The target is putative peptidase M15, with this sequence: MTYFSDDELRCQCGCGELKFDDGVRAKLDELREQMGKPLPVTSGYRCPDHPIESRKESGPGAHSTGLAVDIGVQGKDAHRLVALAILSDCPRIGINQKGGARFIHLDWDYTRPGPTIWSY

The starting binder is a nanobody, numbered sequentially along its chain: DVQLVESGGGLVQAGGSLGLSCAASGTLSSDSDMGWYRQAPGKQREMVATSDSKGNPRYADSAKGRFTISRDNAKNTVYLQMNSLKPEDTAVYYCNYFYLTEGDLPIQYWGQGTQVTVSS

Predicted starting complex, target first:
């Protein structure tokens, strides 16, 4: 079953592009199934011209490879999502659990250092 | 944390003009980007215009030539002047504030939004 629409994974800069990896979408569907509840996507694909990506001195990040997603969860849902991601061998996990716009970053970009967990 | 307060929305006739402002407060970064996104009913939120800390603007194609973003760093405020408004500009306009930590990790904040309605 597919849980994530093209629209919610599309770049938000207005370019209309959606270069999101089909294999990663399948992994997200599995995580969603295991969670048993909706996983709000706050960011999916980000093109190289996206305001955030264009600012990065090291060049576009994992969102520009279509291998990354930010999920707007906090507290025990964030804790559980991280546990499930680790158990399914997600290699790269970013933790933003402070402030008002909390999320968990997941990516499967094996061209980058990993496995790793970082905090924002 | 950063708090954002938008103002200046409202109802305007097609062809008219409207100015938006967004004031940022709290623990601010000296090297931040501020901008405007909008979301119409049933649509994904999309970028309208952004400004970096030096005042360099970026615009969505739909905004070029009609909208002008400007920034007052002394007031930590970003402005969006919208001219030649069309009914398709009708949306909730959200202020966005982001900065990158070391390692190109984005931290974002969003305002609660201000409604812009353009009547035909």
């Amino acid at each position: 079953m597919t849980y994530f629409s093209d629209d919610e994974l599309r770049c938000q800069c207005g370019c209309g592009e959606l270069k999101f990896d089909d294999g990663v979408r399948a992994k997200l569907d599995e995580l969603r199934e295991q969670m048993g509840k909706p996983l709000p996507v706050t960011s999916g694909y980000r093109c190289p011209d996206h305001p955030i990506e264009s600012r990065k001195e090291s060049g576009p990040g994992a969102h520009s490879t279509g291998l990354a997603v930010d999920i707007g969860v906090q507290g025990k849902d964030a804790h559980r999502l991280v546990a499930l991601a680790i158990l399914s061998d997600c290699p790269r996990i970013g933790i933003n659990q402070k402030g008002g716009a909390r999320f968990i970053h997941l990516d499967w970009d094996y061209t980058r250092p990993g496995p790793t967990i970082w905090s924002y | 944390d950063v708090q954002l307060v938008e103002s200046g929305g409202g109802l305007v006739q097609a062809g008219g003009s409207l100015g938006l402002s967004c004031a940022a407060s709290g623990t601010l970064s000296s090297d931040s980007d501020m901008g405007w996104y909008r979301q119409a009913p049933g649509k994904q939120r999309e970028m309208v215009a952004t400004s970096d800390s030096k005042g360099n603007p970026r615009y969505a194609d739909s905004a070029k030539g009609r909208f002008t973003i400007s920034r007052d760093n002394a007031k930590n405020t970003v402005y969006l002047q919208m001219n030649s408004l069309k009914p398709e500009d009708t949306a909730v306009y959200y202020c966005n504030y982001f900065y990158l930590t070391e390692g190109d990790l984005p931290i974002q904040y969003w305002g609660q939004g201000t409604q812009v309605t353009v009547s035909s």

All structures and binding effects here are computed, and only experiments could confirm them.

## Round 1: CDR3 positions 98 and 104

F98P/D104E is predicted to be strongly deleterious. In the baseline, the binder's Phe98 rests against the target's helical Pro51, Ile52 and Arg55, while its Asp104 hydrogen-bonds to the target's Glu57–Ser58 loop. The variant has no reliable binding pose. Proline removes the aromatic ring and constrains the backbone, a plausible cause, but the two edits are not separated.

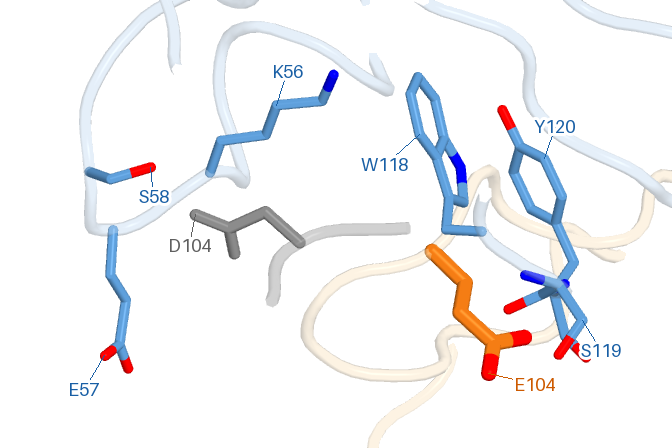
D104E overlaid on the earlier pose near target Lys56, Glu57 and Ser58, with the old side chain gray, the new one orange and target residues blue. Dashes in these pictures mark polar contacts in a single prediction; some don't hold up in repeat predictions, and the text doesn't count them.

## Round 2: CDR3 position 107

I107R is expected to hurt badly. The binder's Ile107 lies against Tyr120, the target's last residue, and with arginine the complex cannot be modelled with confidence. A long, charged side chain probably suits this aromatic surface poorly.

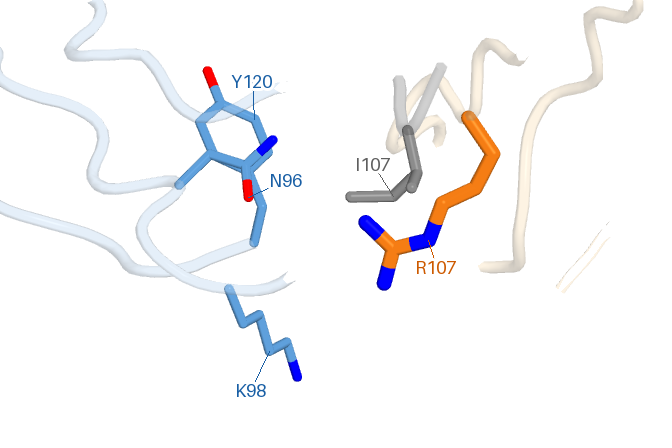
I107R beside target Asn96, Lys98 and Tyr120.

## Round 3: CDR2 position 58

R58I is predicted to be highly deleterious. The binder's Arg58 hydrogen-bonds to the target's Asp49 backbone and to Ser54. Isoleucine has neither the reach nor the donor groups for this, which may explain why no dependable pose remains.

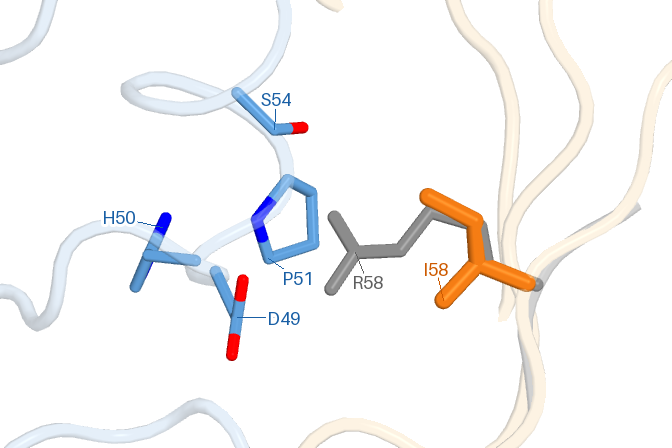
R58I overlaid on the earlier pose near target Asp49, Pro51 and Ser54.

## Round 4: positions 50 and 100

Together, T50V/L100W are expected to hurt substantially. The binder's Thr50, in CDR2, touches the target's Pro51, and its Leu100, in CDR3, lies along the target's Arg55 and Lys56. Valine removes a hydroxyl and tryptophan adds considerable bulk. Either could account for the unresolved pose.

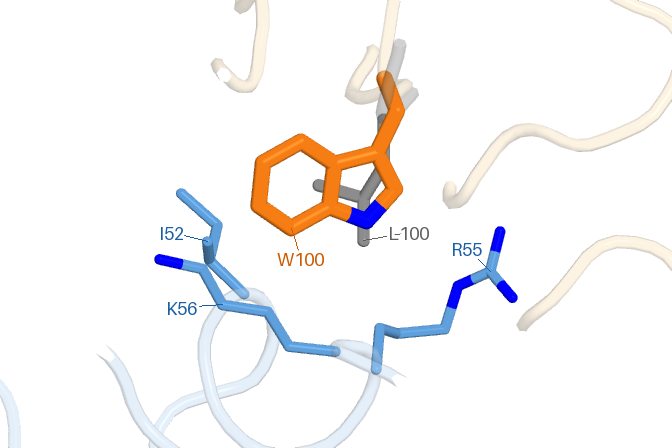
L100W overlaid on the earlier pose near target Ile52, Arg55 and Lys56.

## Round 5: CDR3 position 104

D104K is predicted to be severely deleterious. The binder's Asp104 sits against the target's Lys56 and hydrogen-bonds to Ser58 and the backbone of Glu57 and Ser58. Lysine replaces an acceptor with a donor and brings positive charge beside Lys56, a likely reason the binder no longer settles into place.

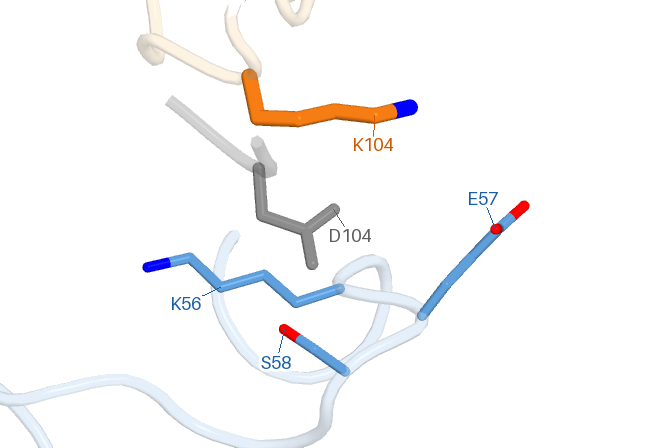
D104K overlaid on the earlier pose near target Lys56, Glu57 and Ser58.

## Round 6: positions 31 and 105

D31G/L105F is expected to hurt a great deal. The binder's Asp31, in CDR1, forms a salt bridge and a backbone hydrogen bond with the target's Arg55, and its Leu105, in CDR3, nestles against the target's Trp118 and Tyr120. Glycine gives up the charge and phenylalanine may crowd the rings. With no trustworthy pose, their effects cannot be told apart.

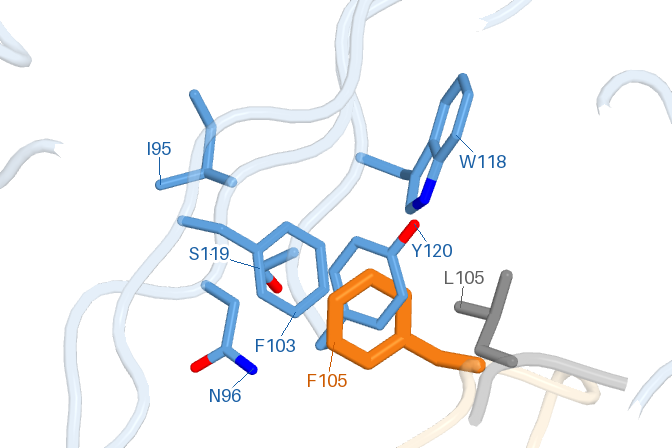
L105F overlaid on the earlier pose near target Phe103, Trp118 and Tyr120.

## Round 7: CDR3 position 105

L105N is predicted to be deleterious. The binder's new asparagine still touches the target's Tyr120 but loses leucine's contact with Trp118. A polar amide is probably a poorer partner for these aromatic rings than a hydrocarbon side chain.

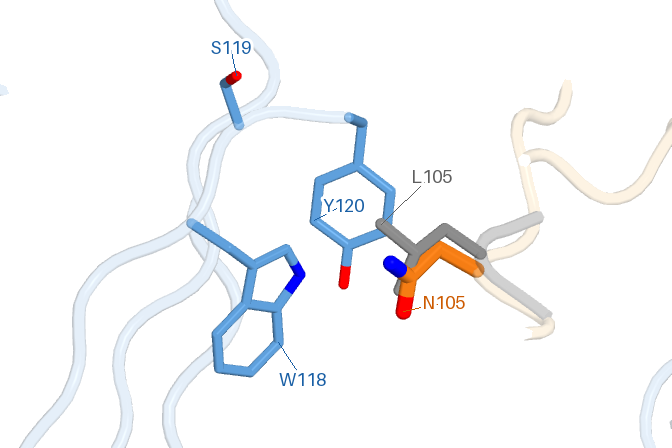
L105N beside target Trp118, Ser119 and Tyr120.

## Round 8: positions 33 and 106

For D33Q/P106L, the predicted effect is strongly deleterious. The binder's Asp33, in CDR1, forms a salt bridge with the target's Arg55, and its Pro106, in CDR3, meets the target's Ile52. Glutamine removes the charge, while leucine frees a backbone that proline restrains. Either change might be why the binder's placement becomes uncertain.

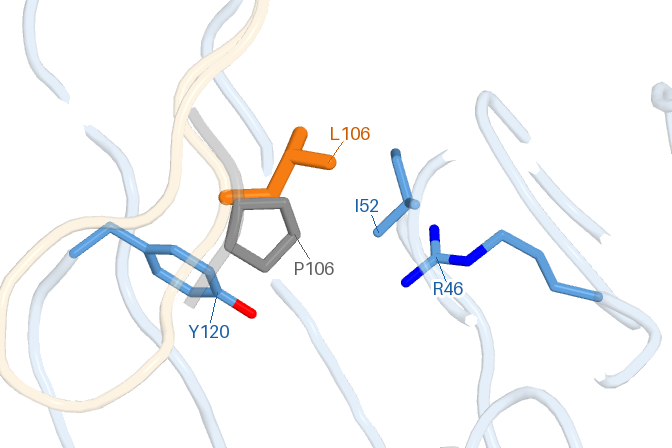
P106L overlaid on the earlier pose near target Arg46, Ile52 and Tyr120.

## Round 9: CDR3 positions 98 and 106

F98S/P106V is expected to hurt severely. The binder's Phe98 and Pro106 both press on the target's Ile52, and no convincing pose survives their replacement. Serine offers little of phenylalanine's nonpolar surface and valine lacks proline's ring, so the fit around the target's helix may suffer from either or both.

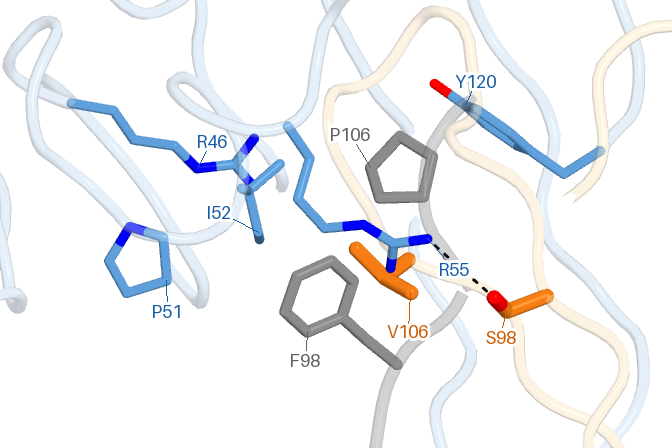
P106V and F98S beside target Pro51, Ile52 and Arg55.

## Round 10: CDR1 position 31

On its own, D31Y is predicted to be highly deleterious. Tyrosine cannot reproduce the salt bridge from the binder's Asp31 to the target's Arg55, and the complex is no longer well defined. The lost charge is a likely cause, although the added bulk could also matter.

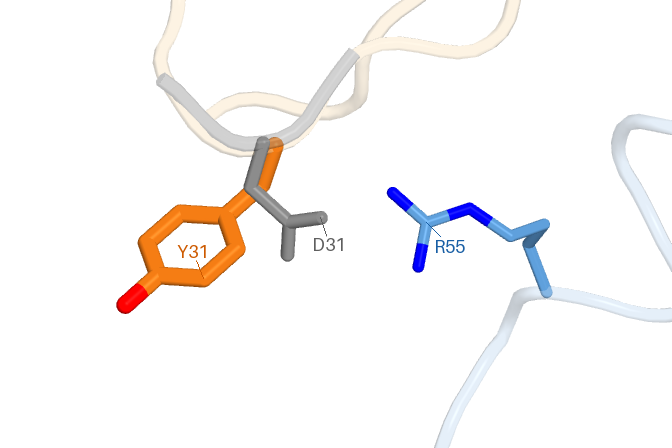
D31Y overlaid on the earlier pose near target Arg55.

## Round 11: CDR1 position 29

S29K is predicted to be beneficial, and it enters the baseline. Neither serine nor lysine at this binder position touches the target consistently, so the contacts do not explain the gain.

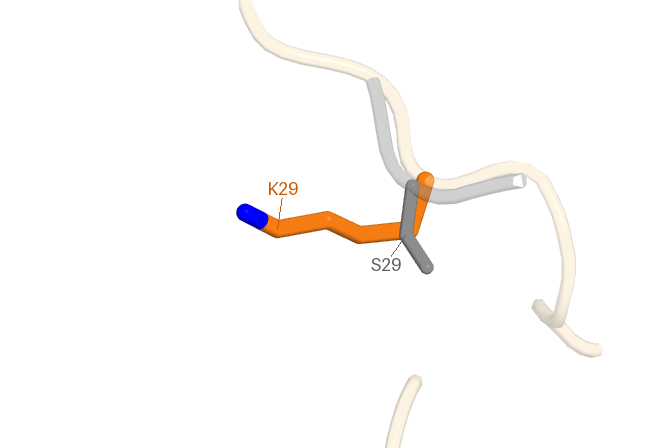
S29K, with no target residue close enough to be drawn.

## Round 12: CDR3 position 105

L105H is expected to hurt. The binder's histidine contacts the target's Trp118 and Tyr120 just as leucine does, so no lost partner accounts for the result. Its flat, more polar ring may simply fit that surface less well.

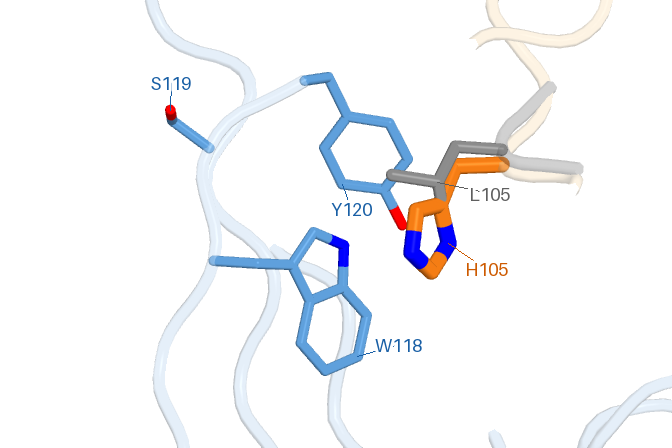
L105H beside target Trp118, Ser119 and Tyr120.

## Round 13: CDR3 position 105

L105V is predicted to be strongly deleterious. The binder's valine keeps the contact with the target's Tyr120 but falls short of Trp118. Being nonpolar is apparently not enough here. Asparagine loses the same contact at a smaller predicted cost, so valine's branching next to the backbone may add a problem of its own.

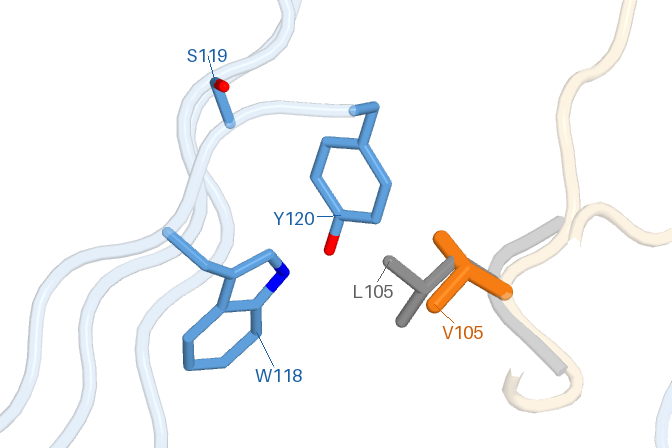
L105V beside target Trp118, Ser119 and Tyr120.

## Round 14: CDR3 positions 104 and 109

D104E/Y109W is expected to help, and both edits join S29K in the baseline. The binder's Glu104 preserves aspartate's hydrogen bonds to the target's Glu57–Ser58 loop and its contact with Lys56, and now also leans on Glu57. Where the binder's Tyr109 has no stable contact, the larger Trp109 reaches the target's Gly100 and Ala101.

Either edit could supply the gain. Since glutamate is accommodated here, F98P becomes the likelier cause of the result in round 1.

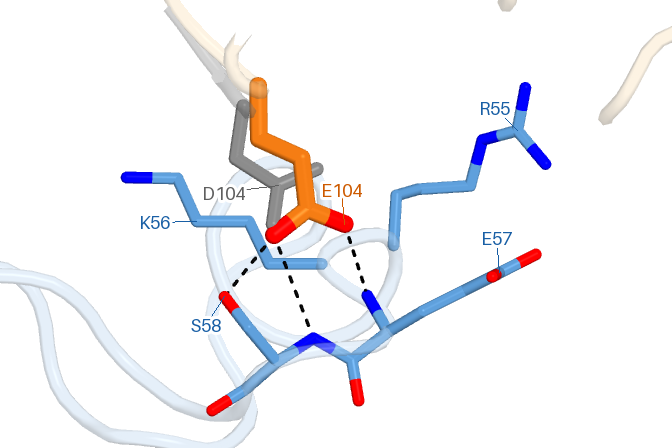
D104E beside target Arg55, Lys56, Glu57 and Ser58.

## Round 15: CDR3 positions 104 and 106

E104Y/P106N is predicted to be severely deleterious. Tyrosine removes the binder's carboxylate from the target's Lys56–Ser58 loop, and asparagine puts a polar group where proline meets the target's Ile52. No credible pose emerges. The lost acid echoes D104K, but the proline edit may contribute too.

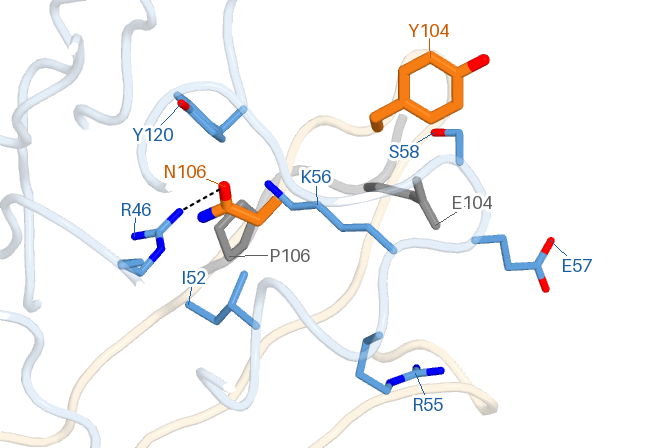
P106N and E104Y beside target Ile52, Lys56, Glu57 and Ser58.

## Round 16: CDR3 positions 100 and 105

L100F/L105I is expected to hurt considerably. The binder's Leu100 normally rests on the target's Arg55 and Lys56, and its Leu105 on Trp118 and Tyr120, but this variant cannot be placed reliably. Isoleucine branches next to the backbone as valine does, which makes it a suspect, though this round does not isolate it.

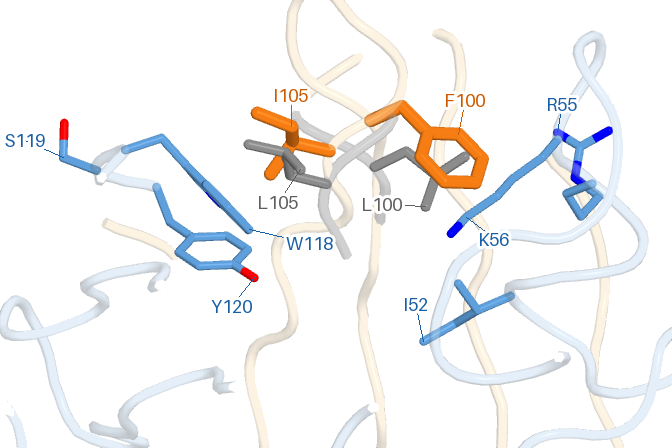
L100F and L105I beside target Arg55, Lys56, Trp118 and Tyr120.

## Round 17: CDR3 position 107

The prediction for I107S is strongly deleterious. Serine strips away most of the nonpolar surface that the binder's Ile107 presents to the target's Tyr120, and the pose becomes indeterminate. Taken with I107R, this suggests that the position needs a hydrophobic side chain.

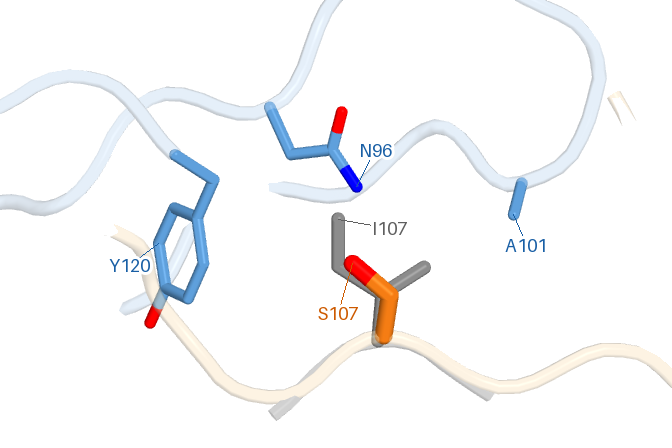
I107S overlaid on the earlier pose near target Asn96, Ala101 and Tyr120.

## Round 18: CDR3 position 107

I107L is predicted to be beneficial and is carried into the baseline. The binder's leucine keeps the contact with the target's Tyr120 and also reaches the strand residues Asn96 and Phe103. Moving the branch farther from the backbone seems to improve the fit, outweighing a lost contact between the binder's Gln108 and the target's Ile52.

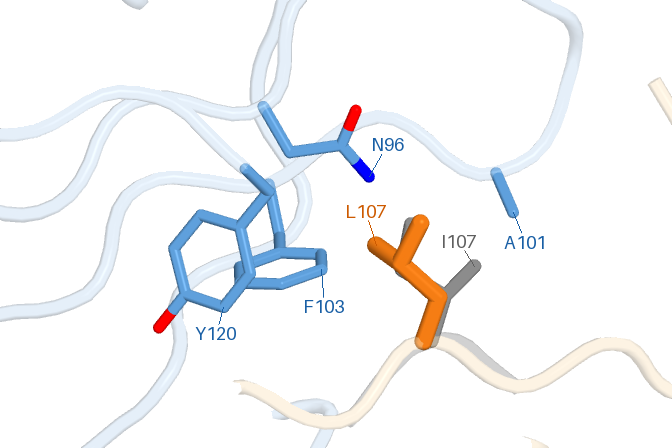
I107L beside target Asn96, Ala101, Phe103 and Tyr120.

## Round 19: CDR3 position 100

L100F is predicted to be neutral, so the baseline keeps leucine. The binder's phenylalanine stays on the target's Arg55 and Lys56 and adds Ile52, while its Thr101 picks up the target's Tyr120. In the framework, Met47 shifts its backbone hydrogen bond from the target's Gln12 to Cys13, Tyr37 leaves the target's Gln12, and Gln44 loses its hydrogen bond to the target's Asp7.

These gains and losses may cancel. The result also points toward L105I as the main problem in round 16, although the baseline has since changed at position 107.

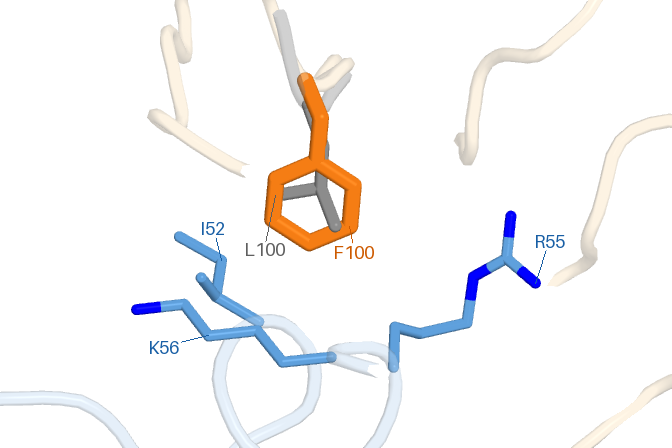
L100F beside target Ile52, Arg55 and Lys56.

## The final design

The best design carries S29K/D104E/I107L/Y109W. It is predicted to be far better than the start, with a confidently modelled interface.

Its sequence is: DVQLVESGGGLVQAGGSLGLSCAASGTLKSDSDMGWYRQAPGKQREMVATSDSKGNPRYADSAKGRFTISRDNAKNTVYLQMNSLKPEDTAVYYCNYFYLTEGELPLQWWGQGTQVTVSS

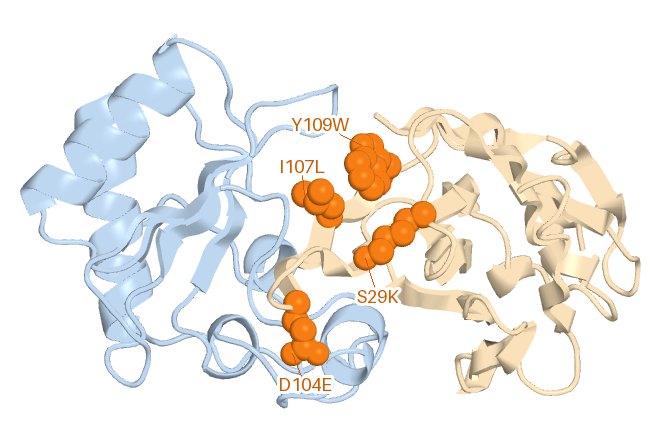
The whole final complex, with the target pale blue, the binder pale orange and the side chains that differ from the start as orange spheres.

## What this target wants

The predictions favor a binder that surrounds the target's Pro51–Ser58 stretch with both polar and nonpolar groups. The binder's Asp31 and Asp33 pair with the target's Arg55, its Arg58 hydrogen-bonds to Asp49 and Ser54, and an acid at position 104, aspartate or glutamate, engages the Lys56–Ser58 loop. Single edits support keeping the residues at 31 and 58 and the acid at 104. The binder's Phe98 and Pro106 cover the target's Ile52 and, like Asp33 and Thr50, look worth keeping, though all four are only changed in pairs. Position 100 accepts leucine or phenylalanine.

Around the target's Tyr120, shape appears to matter as much as hydrophobicity. Leucine is preferred at binder position 105, where it also reaches the target's Trp118, and at 107, where it reaches Asn96 and Phe103. At the edges, the binder's Trp109 touches the target's Ala101, its Asp1 meets Gly99 and Gly100, and its Tyr37, Gln44 and Met47 contact Asp7, Gln12 and Cys13. Lys29 in the binder is favored for reasons the contacts do not reveal.

The predictions argue against removing the binder's charged anchors, placing lysine at 104, putting polar side chains at 105 or 107, or using valine, and probably isoleucine, at 105.